Mutational notes on a nanobody against a von Hippel-Lindau protein

The site poses a mixed chemical problem. Part of it is a patch of strands with small, weakly polar and hydrophobic side chains, which calls for close packing. Beside it lies a lysine whose positive charge calls for an acid, and around these run loops that offer polar backbone as well as side chains. A binder has to satisfy all three without letting one spoil another.

The target is the von Hippel-Lindau disease tumor suppressor from Elasmobranchii, the sharks and rays; the sequence used may be a single domain of it. In its best-known role, this protein is the part of a ubiquitin ligase that recognizes the substrate. The binder is a nanobody, numbered sequentially along the chain shown rather than by an antibody scheme. Every structure and every outcome here is computed; nothing has been measured.

Target sequence: MPEIGNPDGGAGVGRLRSHHSRQNSFVTFCNCTGRSVRPVWINYHGQPETYAEMAAQSGRKMNTFTGHPWMFRDAISDDRLLVNGHDVFVSPPGQVNEIGQPRYIIVKITIPVYTLKERCLQVVRSLVKREDYRNLEIVRSLCDELEDHPQVLKDLQRLQQLAEQEEKSQNLE

Starting nanobody: QVQLVETGGGLVQPGGSLRLSCTASGFLFSVVDMTWYRQAPGKQRELVAVIDSDDGRTNYTDSVRGRFTISRDNTKNMVYLQMNSLKPEDTAVYYCNVQDSDSWGQGTQVTVSS

Folding the sequences together gives this model.
């Protein structure tokens, strides 16, 4: 389907985006990985915005808003990480405790179970400069995969497409 | 998963003191807030004290302010509740908890009676 209700809406106007909410959300992002982690906020236009890195095995309290999506990436390689076991975390409504203080919920950032191939590609990328991939004595298809580095924007665009397909399926029913 | 073990409860006379301990595992202890709750028979579980992960700032419900002190030791993954000037209305099972976790330990019974 063409864009409905949007006159040539930008690439960032997708289903997965922050909505202007005045309702606070209180979270503690816990980097449970051995990697430096880059938090990524999905803004009001469905585009990724990078926040400051989190060191391995560290935590950060964040005041955000209900309905705001977050993704998490390896700060160096942009490798995909999980948040509460999923690709995207959507901030829930904030609560306060009995003495009026914000109740921060724990949000765990973890490493997914990568395939052996994915891990090997990650290791090669850490050891070999991109301009040198073609000097490796490996098949062409593997060089192509090495060159296809992880990128949060590509993954977000894929997630946006999946969300649009799911909405179309629900509407046809 | 988060595992919590409370110890240090017992029978004490009014005006007495007890120190409760909680060992915690299964999470990054230093980055989460820790709380003490208590539950008297026939009543709902109520918050007693909170200690913040960032700056160690503490807060208390009014009924215990000035008598109870919450503290933590991040190197041992422990949180404590020092209870002074105990009153019969402090009688309850005391539980520690991690932020908005659904995990609870068995608690430790505190009984203040002559």
């Amino acid at each position: 389907m063409p864009e409905i209700g949007n006159p040539d809406g930008g690439a960032g106007v997708g289903r997965l985006r922050s909505h202007h909410s005045r309702q606070n959300s209180f979270v503690t992002f816990c980097n449970c990985t051995g990697r430096s982690v880059r938090p990524v906020w999905i803004n009001y236009h469905g585009q990724p915005e990078t926040y400051a890195e989190m060191a391995a095995q560290s935590g950060r309290k964040m005041n955000t808003f209900t309905g705001h999506p977050w993704m998490f990436r390896d700060a160096i390689s942009d490798d995909r990480l999980l948040v509460n076991g999923h690709d995207v975390f959507v901030s829930p409504p904030g609560q306060v405790n009995e003495i009026g203080q914000p109740r921060y919920i724990i949000v765990k950032i973890t490493i997914p179970v990568y395939t052996l191939k994915e891990r090997c590609l990650q290791v090669v990328r850490s050891l070999v400069k991109r301009e040198d991939y073609r000097n490796l004595e490996i098949v062409r298809s593997l060089c192509d995969e090495l060159e296809d580095h992880p990128q949060v924007l590509k993954d977000l665009q894929r997630l946006q497409q999946l969300a649009e397909q799911e909405e179309k399926s629900q509407n046809l029913e | 998963q988060v595992q919590l073990v409370e110890t240090g409860g017992g029978l004490v006379q009014p005006g007495g003191s007890l120190r409760l301990s909680c060992t915690a595992s299964g999470f990054l202890f230093s980055v989460v807030d820790m709380t003490w709750y208590r539950q008297a028979p026939g009543k709902q579980r109520e918050l007693v004290a909170v200690i913040d992960s960032d700056d160690g700032r503490t807060n208390y419900t009014d009924s215990v302010r000035g008598r109870f002190t919450i503290s933590r030791d991040n190197t041992k993954n422990m949180v404590y509740l020092q209870m002074n000037s105990l009153k019969p209305e402090d009688t309850a099972v005391y539980y520690c908890n991690v932020q908005d976790s659904d995990s609870w330990g068995q608690g430790t019974q505190v009984t203040v009676s002559s």

In the starting model, the nanobody's CDR1 covers the strands: Leu28 lies against target Gln57, Val31 against target Cys30, Ser58 and Gly59, and Val32 against target Ile106. Asp33 and Asp52 both form salt bridges with target Lys61, and Asp54 rests on the same lysine. Framework Leu47 packs against target Asn97, Glu98 and Ile99, and Asn59 against target Ile99 and Gln101. In CDR3, Gln99 and Asp100 reach the loop around target Arg103 and Tyr104. This design is the first baseline.

1. The first mutant combines Phe27Trp, Asp54Glu and Ser101Tyr. In the baseline, Phe27 and Ser101 have no steady contact with the target, while Asp54 lies against target Lys61. Predicted affinity increases, and the triple mutant becomes the baseline. Trp27 now covers target Cys30, Asn31, Cys32, Gln57 and Ser58, Glu54 stays on Lys61, and Tyr101 still finds no steady partner. Gln99 also gains a hydrogen bond from its backbone to target Arg103. The broad new aromatic contact is a plausible contributor, but the three mutations arrive together and none can be credited alone.

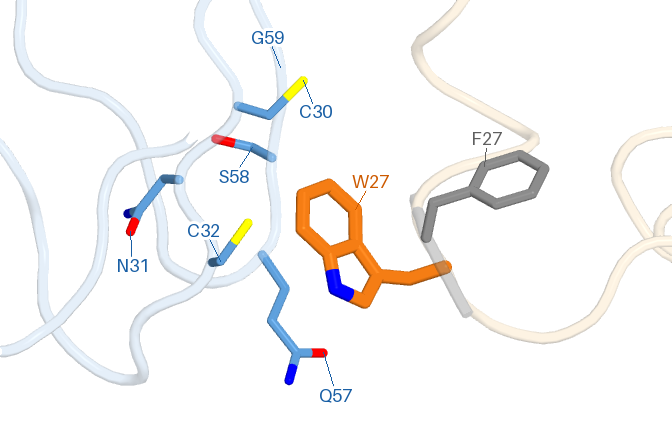
Close-up of Phe27Trp, the old binder laid onto the new pose, with the old side chain gray, the new one orange and target residues Cys30, Asn31, Cys32, Gln57, Ser58 and Gly59 blue. Only one of the repeated predictions is pictured each time, with dashes for its possible hydrogen bonds; the description keeps to bonds found in a majority of the models.

2. The next mutant carries Leu28Ile, a change of shape at nearly constant size and greasiness. Leu28 packs against target Cys30 in this baseline. Predicted affinity stays about the same, so the baseline is kept. Ile28 makes the same contact with Cys30, though the backbone hydrogen bond from Gln99 to target Arg103 is lost. The likely reason for the small effect is that one branched hydrophobic side chain replaces another.

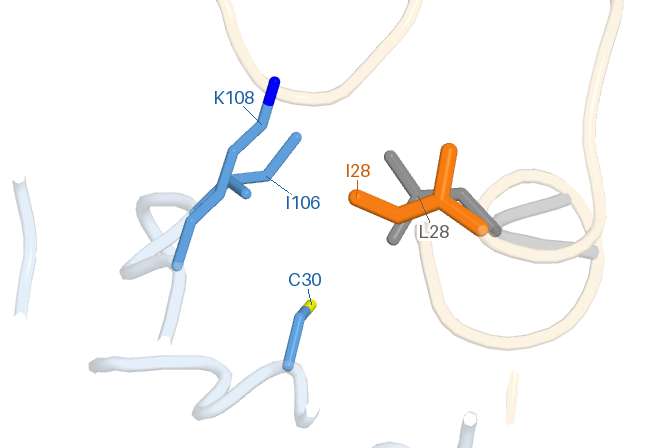
Close-up of Leu28Ile with target residues Cys30, Ile106 and Lys108.

3. Trp27Asn puts a small polar amide where the indole lies over target Cys30, Asn31, Cys32, Gln57 and Ser58. Predicted affinity decreases, and the baseline stands. Asn27 keeps only a marginal contact with Gln57, while neighboring Leu28 picks up contacts with target Cys32 and Gln57. The probable cost is the lost packing surface, which Leu28 seems to restore only in part.

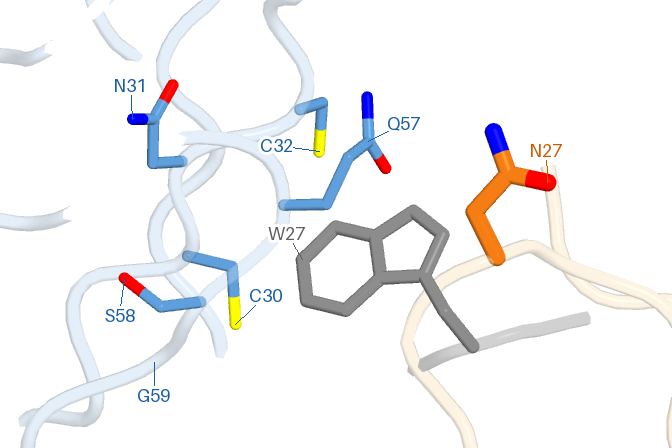
Close-up of Trp27Asn with target residues Cys30, Asn31, Cys32, Gln57, Ser58 and Gly59.

4. Val32Phe enlarges a CDR1 side chain that sits against target Ile106. The mutant does not replace the baseline: its predicted affinity decreases. Phe32 holds on to Ile106 and adds target Cys30, so the contact count alone would mislead. The backbone hydrogen bond from Gln99 to target Arg103 goes, but it also goes in the Leu28Ile mutant, at no clear cost. The extra bulk of the ring is therefore the likelier problem.

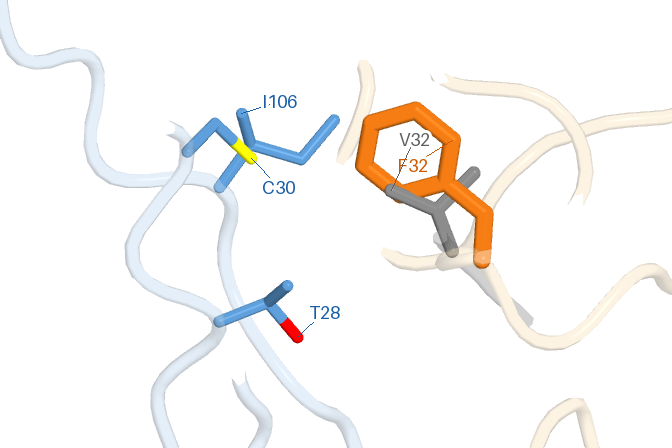
Close-up of Val32Phe with target residues Thr28, Cys30 and Ile106.

5. This mutant joins Val32Ala, Asp33Ser and Asp100Tyr. Before the change, Val32 packs against target Ile106, Asp33 forms its salt bridge with target Lys61, and Asp100 lies against target Ile105 while its side chain hydrogen-bonds to the backbone of target Ile106. Predicted affinity falls sharply, and the baseline is unchanged. The model no longer places the binder reliably, so no new contacts can be read. Losing the negative charge opposite Lys61 may well matter, but this mutant cannot separate the three mutations.

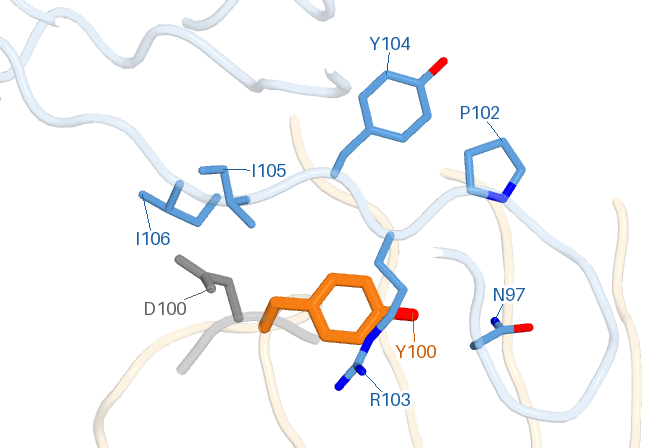
Close-up of Asp100Tyr with target residues Asn97, Pro102, Arg103, Tyr104, Ile105 and Ile106.

6. Asp100Trp changes the CDR3 position on its own, replacing a small acid with the largest aromatic side chain. Asp100 has the same two contacts as before, packing on target Ile105 and a side-chain hydrogen bond to the backbone of target Ile106. Predicted affinity decreases, so the mutation is dropped. Trp100 packs against target Arg103 and Ile105, but the hydrogen bond is gone. The added packing apparently does not repay the lost polar contact.

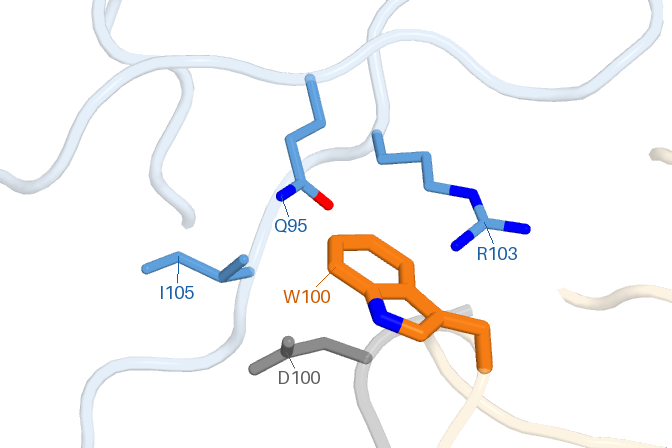
Close-up of Asp100Trp, the old binder laid onto the new pose, with target residues Gln95, Arg103 and Ile105.

7. Leu28Ser, Glu54Thr and Asn59Arg come together. They alter a hydrophobic contact with target Cys30, an acid resting on target Lys61, and an amide packed against target Ile99 and Gln101. The result is a large decrease in predicted affinity, and the baseline remains. Again the binder has no dependable placement, so the contacts offer no explanation. Replacing an acid and adding a positive charge near a basic target surface could plausibly hurt, but the shares of the three mutations stay unknown.

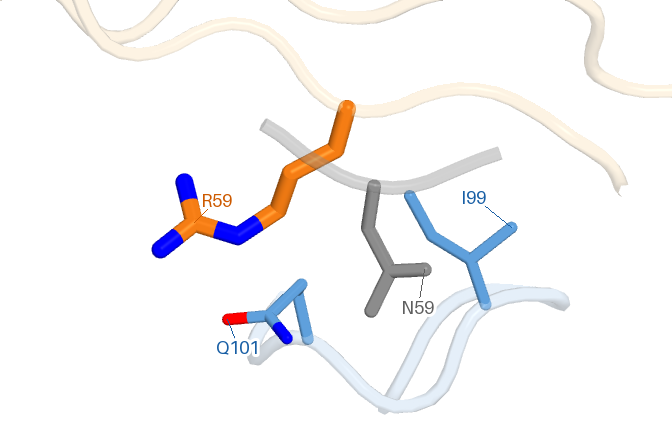
Close-up of Asn59Arg with target residues Ile99 and Gln101.

8. Three conservative changes follow in one mutant: Val31Ile, Ser53Thr and Asp100Glu. Val31 packs against target Gly59, Ser53 only grazes target Lys61, and Asp100 has its contacts with target Ile105 and Ile106. Predicted affinity decreases, and the mutant is set aside. Ile31 reaches target Cys30 as well as Gly59, Thr53 still only grazes Lys61, and Glu100 moves to target Tyr104 and Ile106 without the earlier hydrogen bond. Elsewhere, Trp27 loses target Asn31, Leu28 loses target Cys30 and Val98 loses target Ile106. The slightly larger side chains may disturb their neighbors, though no single one can be blamed.

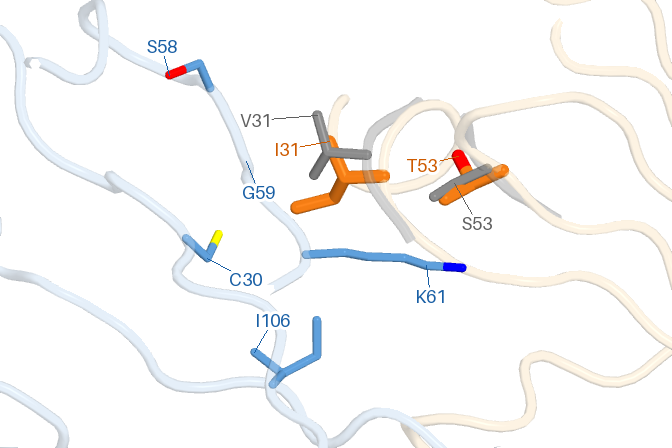
Close-up of Val31Ile and Ser53Thr with target residues Cys30, Ser58, Gly59, Lys61 and Ile106.

9. Val98Ser exchanges a hydrophobic CDR3 side chain, packed against target Ile106, for a small polar one. Predicted affinity increases, and Ser98 enters the baseline. The new side chain has only a slight contact with Ile106, so the direct interaction shrinks while the prediction improves. The contacts do not explain this gain.

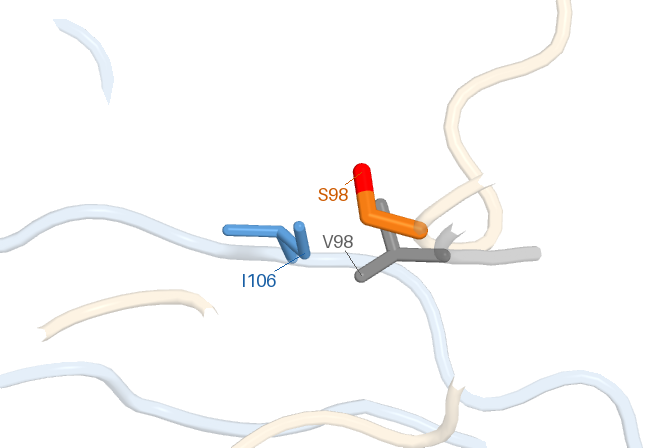
Close-up of Val98Ser with target residue Ile106.

10. Asp33Trp replaces the acid that forms a salt bridge with target Lys61 by a large, uncharged aromatic. Predicted affinity drops steeply, and the baseline holds. Trp33 packs against target Gln101 and Tyr104, and Trp27 regains target Cys30. Against that, Leu47 loses target Glu98, and Gln99 loses both its packing and its backbone hydrogen bond at target Arg103. The missing negative charge is the likeliest cause.

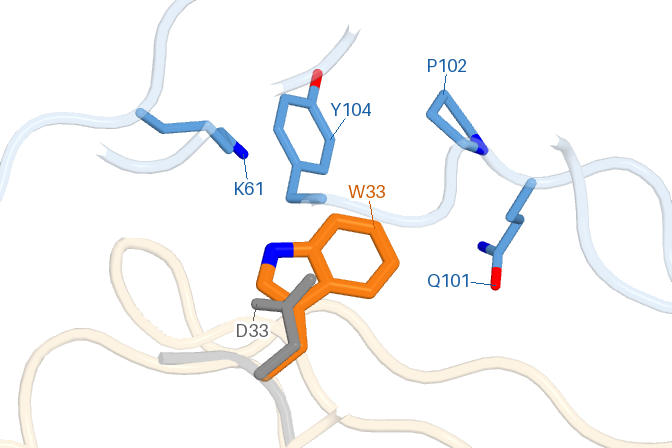
Close-up of Asp33Trp with target residues Lys61, Gln101, Pro102 and Tyr104.

11. Trp27Arg returns to the indole, which in this baseline covers target Asn31, Cys32, Gln57 and Ser58, and substitutes a long, positively charged chain. The mutant is rejected after a large decrease in predicted affinity. Arg27 keeps a faint contact with Gln57, and Leu28 gains one with target Ser58. Arginine probably fails to replace the aromatic surface, and its charge finds no partner here.

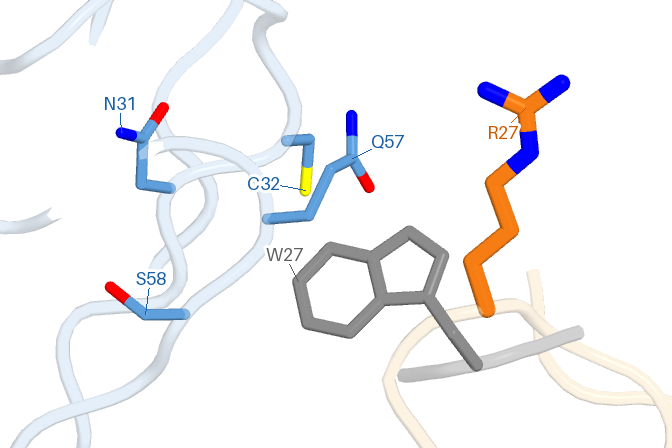
Close-up of Trp27Arg with target residues Asn31, Cys32, Gln57 and Ser58.

12. Val31Ala trims the side chain that packs against target Gly59. The baseline survives this mutant too, as predicted affinity decreases. Ala31 makes only slight contact with target Thr28 and Gly59. A smaller hydrophobic surface is the simple and likely explanation.

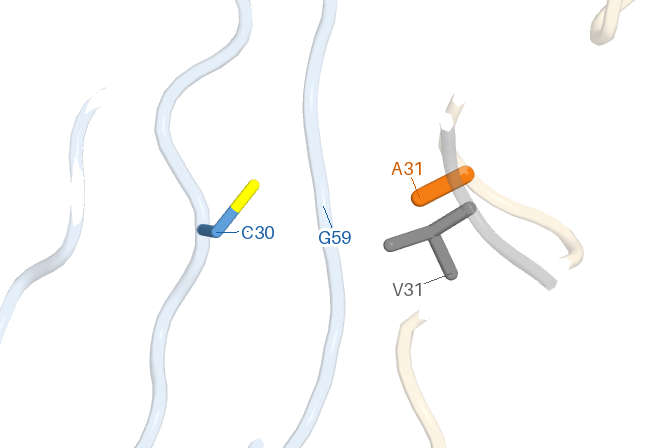
Close-up of Val31Ala with target residues Cys30 and Gly59.

13. Trp27Thr tries a small, uncharged, branched side chain in place of the indole and its contacts with target Asn31, Cys32, Gln57 and Ser58. Predicted affinity is about the same, and the baseline keeps Trp27. Thr27 has no steady contact, but the whole pose shifts: Leu28 packs against target Gln57, Val31 against target Ser58, and Gln99 hydrogen-bonds to target Thr28 while giving up target Arg103. These replacement contacts may compensate for the lost indole, which makes tryptophan look useful here but not indispensable.

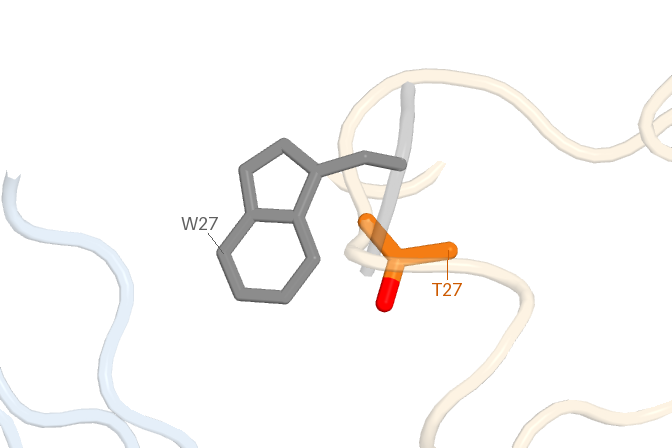
Close-up of Trp27Thr, the old binder laid onto the new pose, with no target residue close enough to be drawn.

14. Ser53Lys places a long, positively charged side chain at a CDR2 position where serine only skims target Lys61. Predicted affinity decreases greatly, and the mutation is not kept. Lys53 has marginal contacts with target Gly59 and Lys61, and Val31 gains target Ser58. Repulsion between two positive charges is the probable reason.

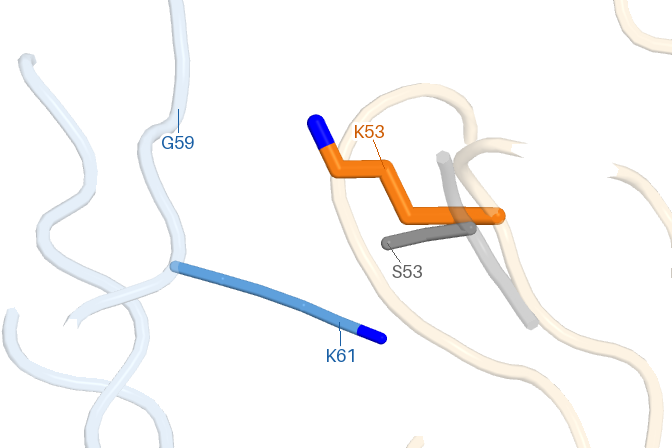
Close-up of Ser53Lys with target residues Gly59 and Lys61.

15. Asp33Ser now stands alone, removing the acid that pairs with target Lys61 but leaving a small polar side chain. The mutant loses to the baseline by a wide margin in predicted affinity. Ser33 has only a weak contact with Lys61, while Trp27 gains target Cys30. The loss of charge pairing is again the likely cause, and this result suggests that Asp33Ser could account for much of the damage in the fifth mutant.

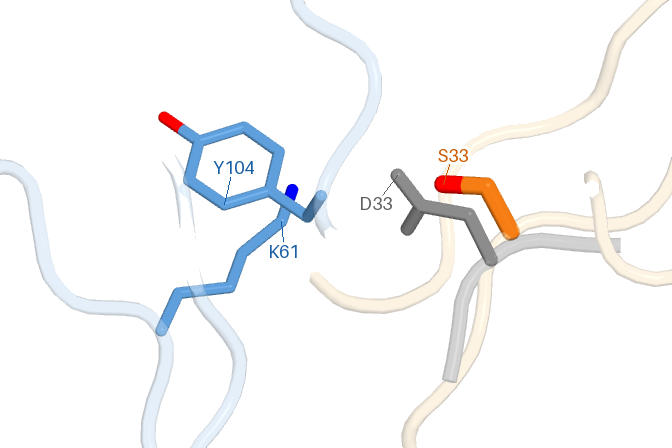
Close-up of Asp33Ser with target residues Lys61 and Tyr104.

16. Ser30Asn alters a CDR1 residue that has no steady contact with the target. Predicted affinity increases, and Asn30 joins the baseline. The new side chain makes no steady contact either, so the modelled interface gives no reason for the gain.

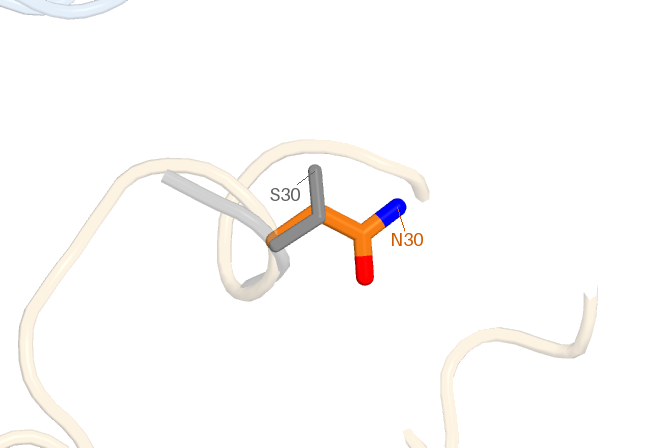
Close-up of Ser30Asn with no target residue close enough to be drawn.

17. Glu54Asp shortens an acid by one carbon. Glu54 packs against target Lys61, and its side chain hydrogen-bonds to that residue's backbone. Predicted affinity is essentially level, and the baseline keeps glutamate. Asp54 still packs against Lys61 but lacks the hydrogen bond. Retaining the negative charge probably matters more here than the exact length.

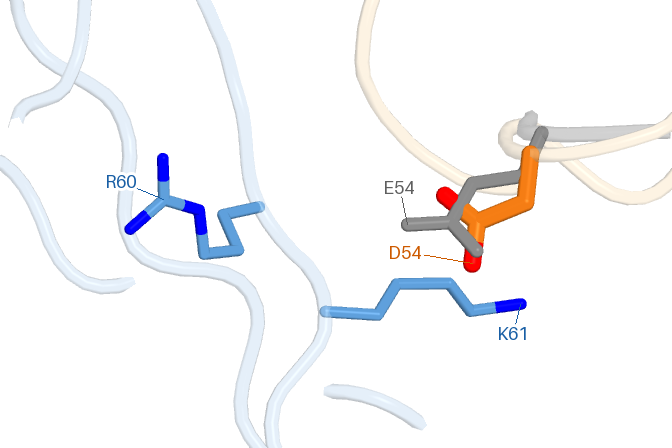
Close-up of Glu54Asp with target residues Arg60 and Lys61.

18. Asp33Glu makes the opposite change, lengthening the acid that forms the salt bridge with target Lys61. Predicted affinity decreases severely, and Asp33 stays. Glu33 still forms the salt bridge, so charge alone is not enough. The longer side chain probably fits this position poorly.

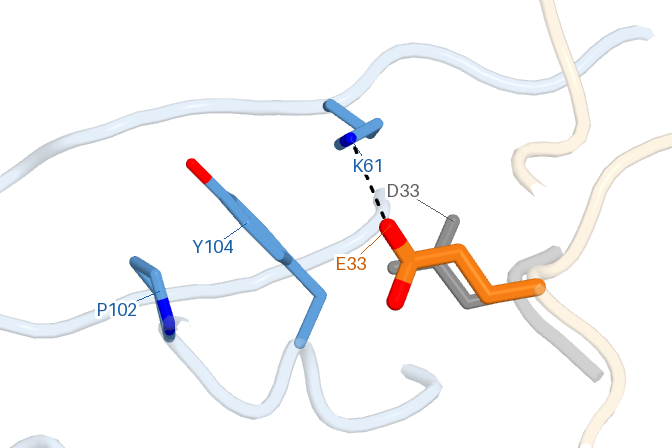
Close-up of Asp33Glu with target residues Lys61, Pro102 and Tyr104.

The overall best is therefore the baseline set by the sixteenth mutant. It differs from the start by Phe27Trp, Ser30Asn, Asp54Glu, Val98Ser and Ser101Tyr, and its predicted affinity is far higher than the starting design's.

Final nanobody: QVQLVETGGGLVQPGGSLRLSCTASGWLFNVVDMTWYRQAPGKQRELVAVIDSEDGRTNYTDSVRGRFTISRDNTKNMVYLQMNSLKPEDTAVYYCNSQDYDSWGQGTQVTVSS

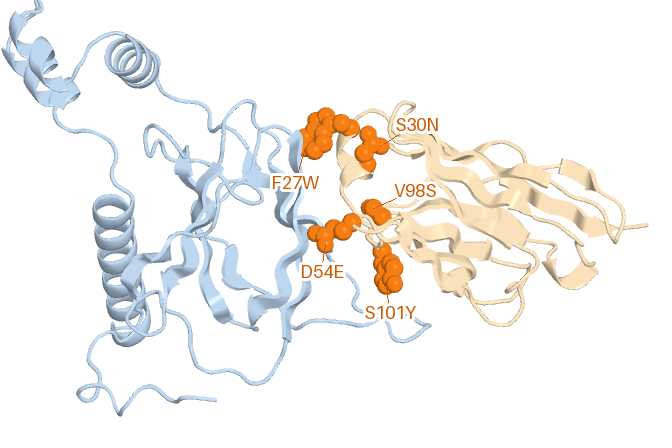
The whole final complex, with the target pale blue, the binder pale orange and the side chains that differ from the start shown as orange spheres.

What the predictions favor is, first, an acid of the proper length opposite target Lys61. Aspartate at binder position 33 is the most demanding case: serine, tryptophan and even glutamate all cost heavily. Position 54 is more forgiving, since aspartate and glutamate perform alike. Asp52 also pairs with Lys61 but is never varied. Extra positive charge near this lysine is best avoided, as Ser53Lys shows.

Second, the strand patch favors hydrophobic side chains of moderate size. At position 31, valine is preferred to alanine; isoleucine appears only in a losing combination. At position 32, valine is preferred to phenylalanine. Leucine and isoleucine are interchangeable at position 28. Tryptophan at 27 supplies broad packing; asparagine and arginine are worse, but threonine is tolerated when the pose shifts.

Third, the CDR3 side favors restraint. Aspartate at 100 is preferred to tryptophan, and tyrosine and glutamate there occur only in losing combinations. Serine at 98 and asparagine at 30 help for reasons the contacts do not reveal. Tyr101, which ends up against target Arg103, is never tested alone. Leu47 and Asn59 pack against the loop around target Ile99, but Leu47 is never varied and Asn59 changes only within a losing combination, so their importance remains open.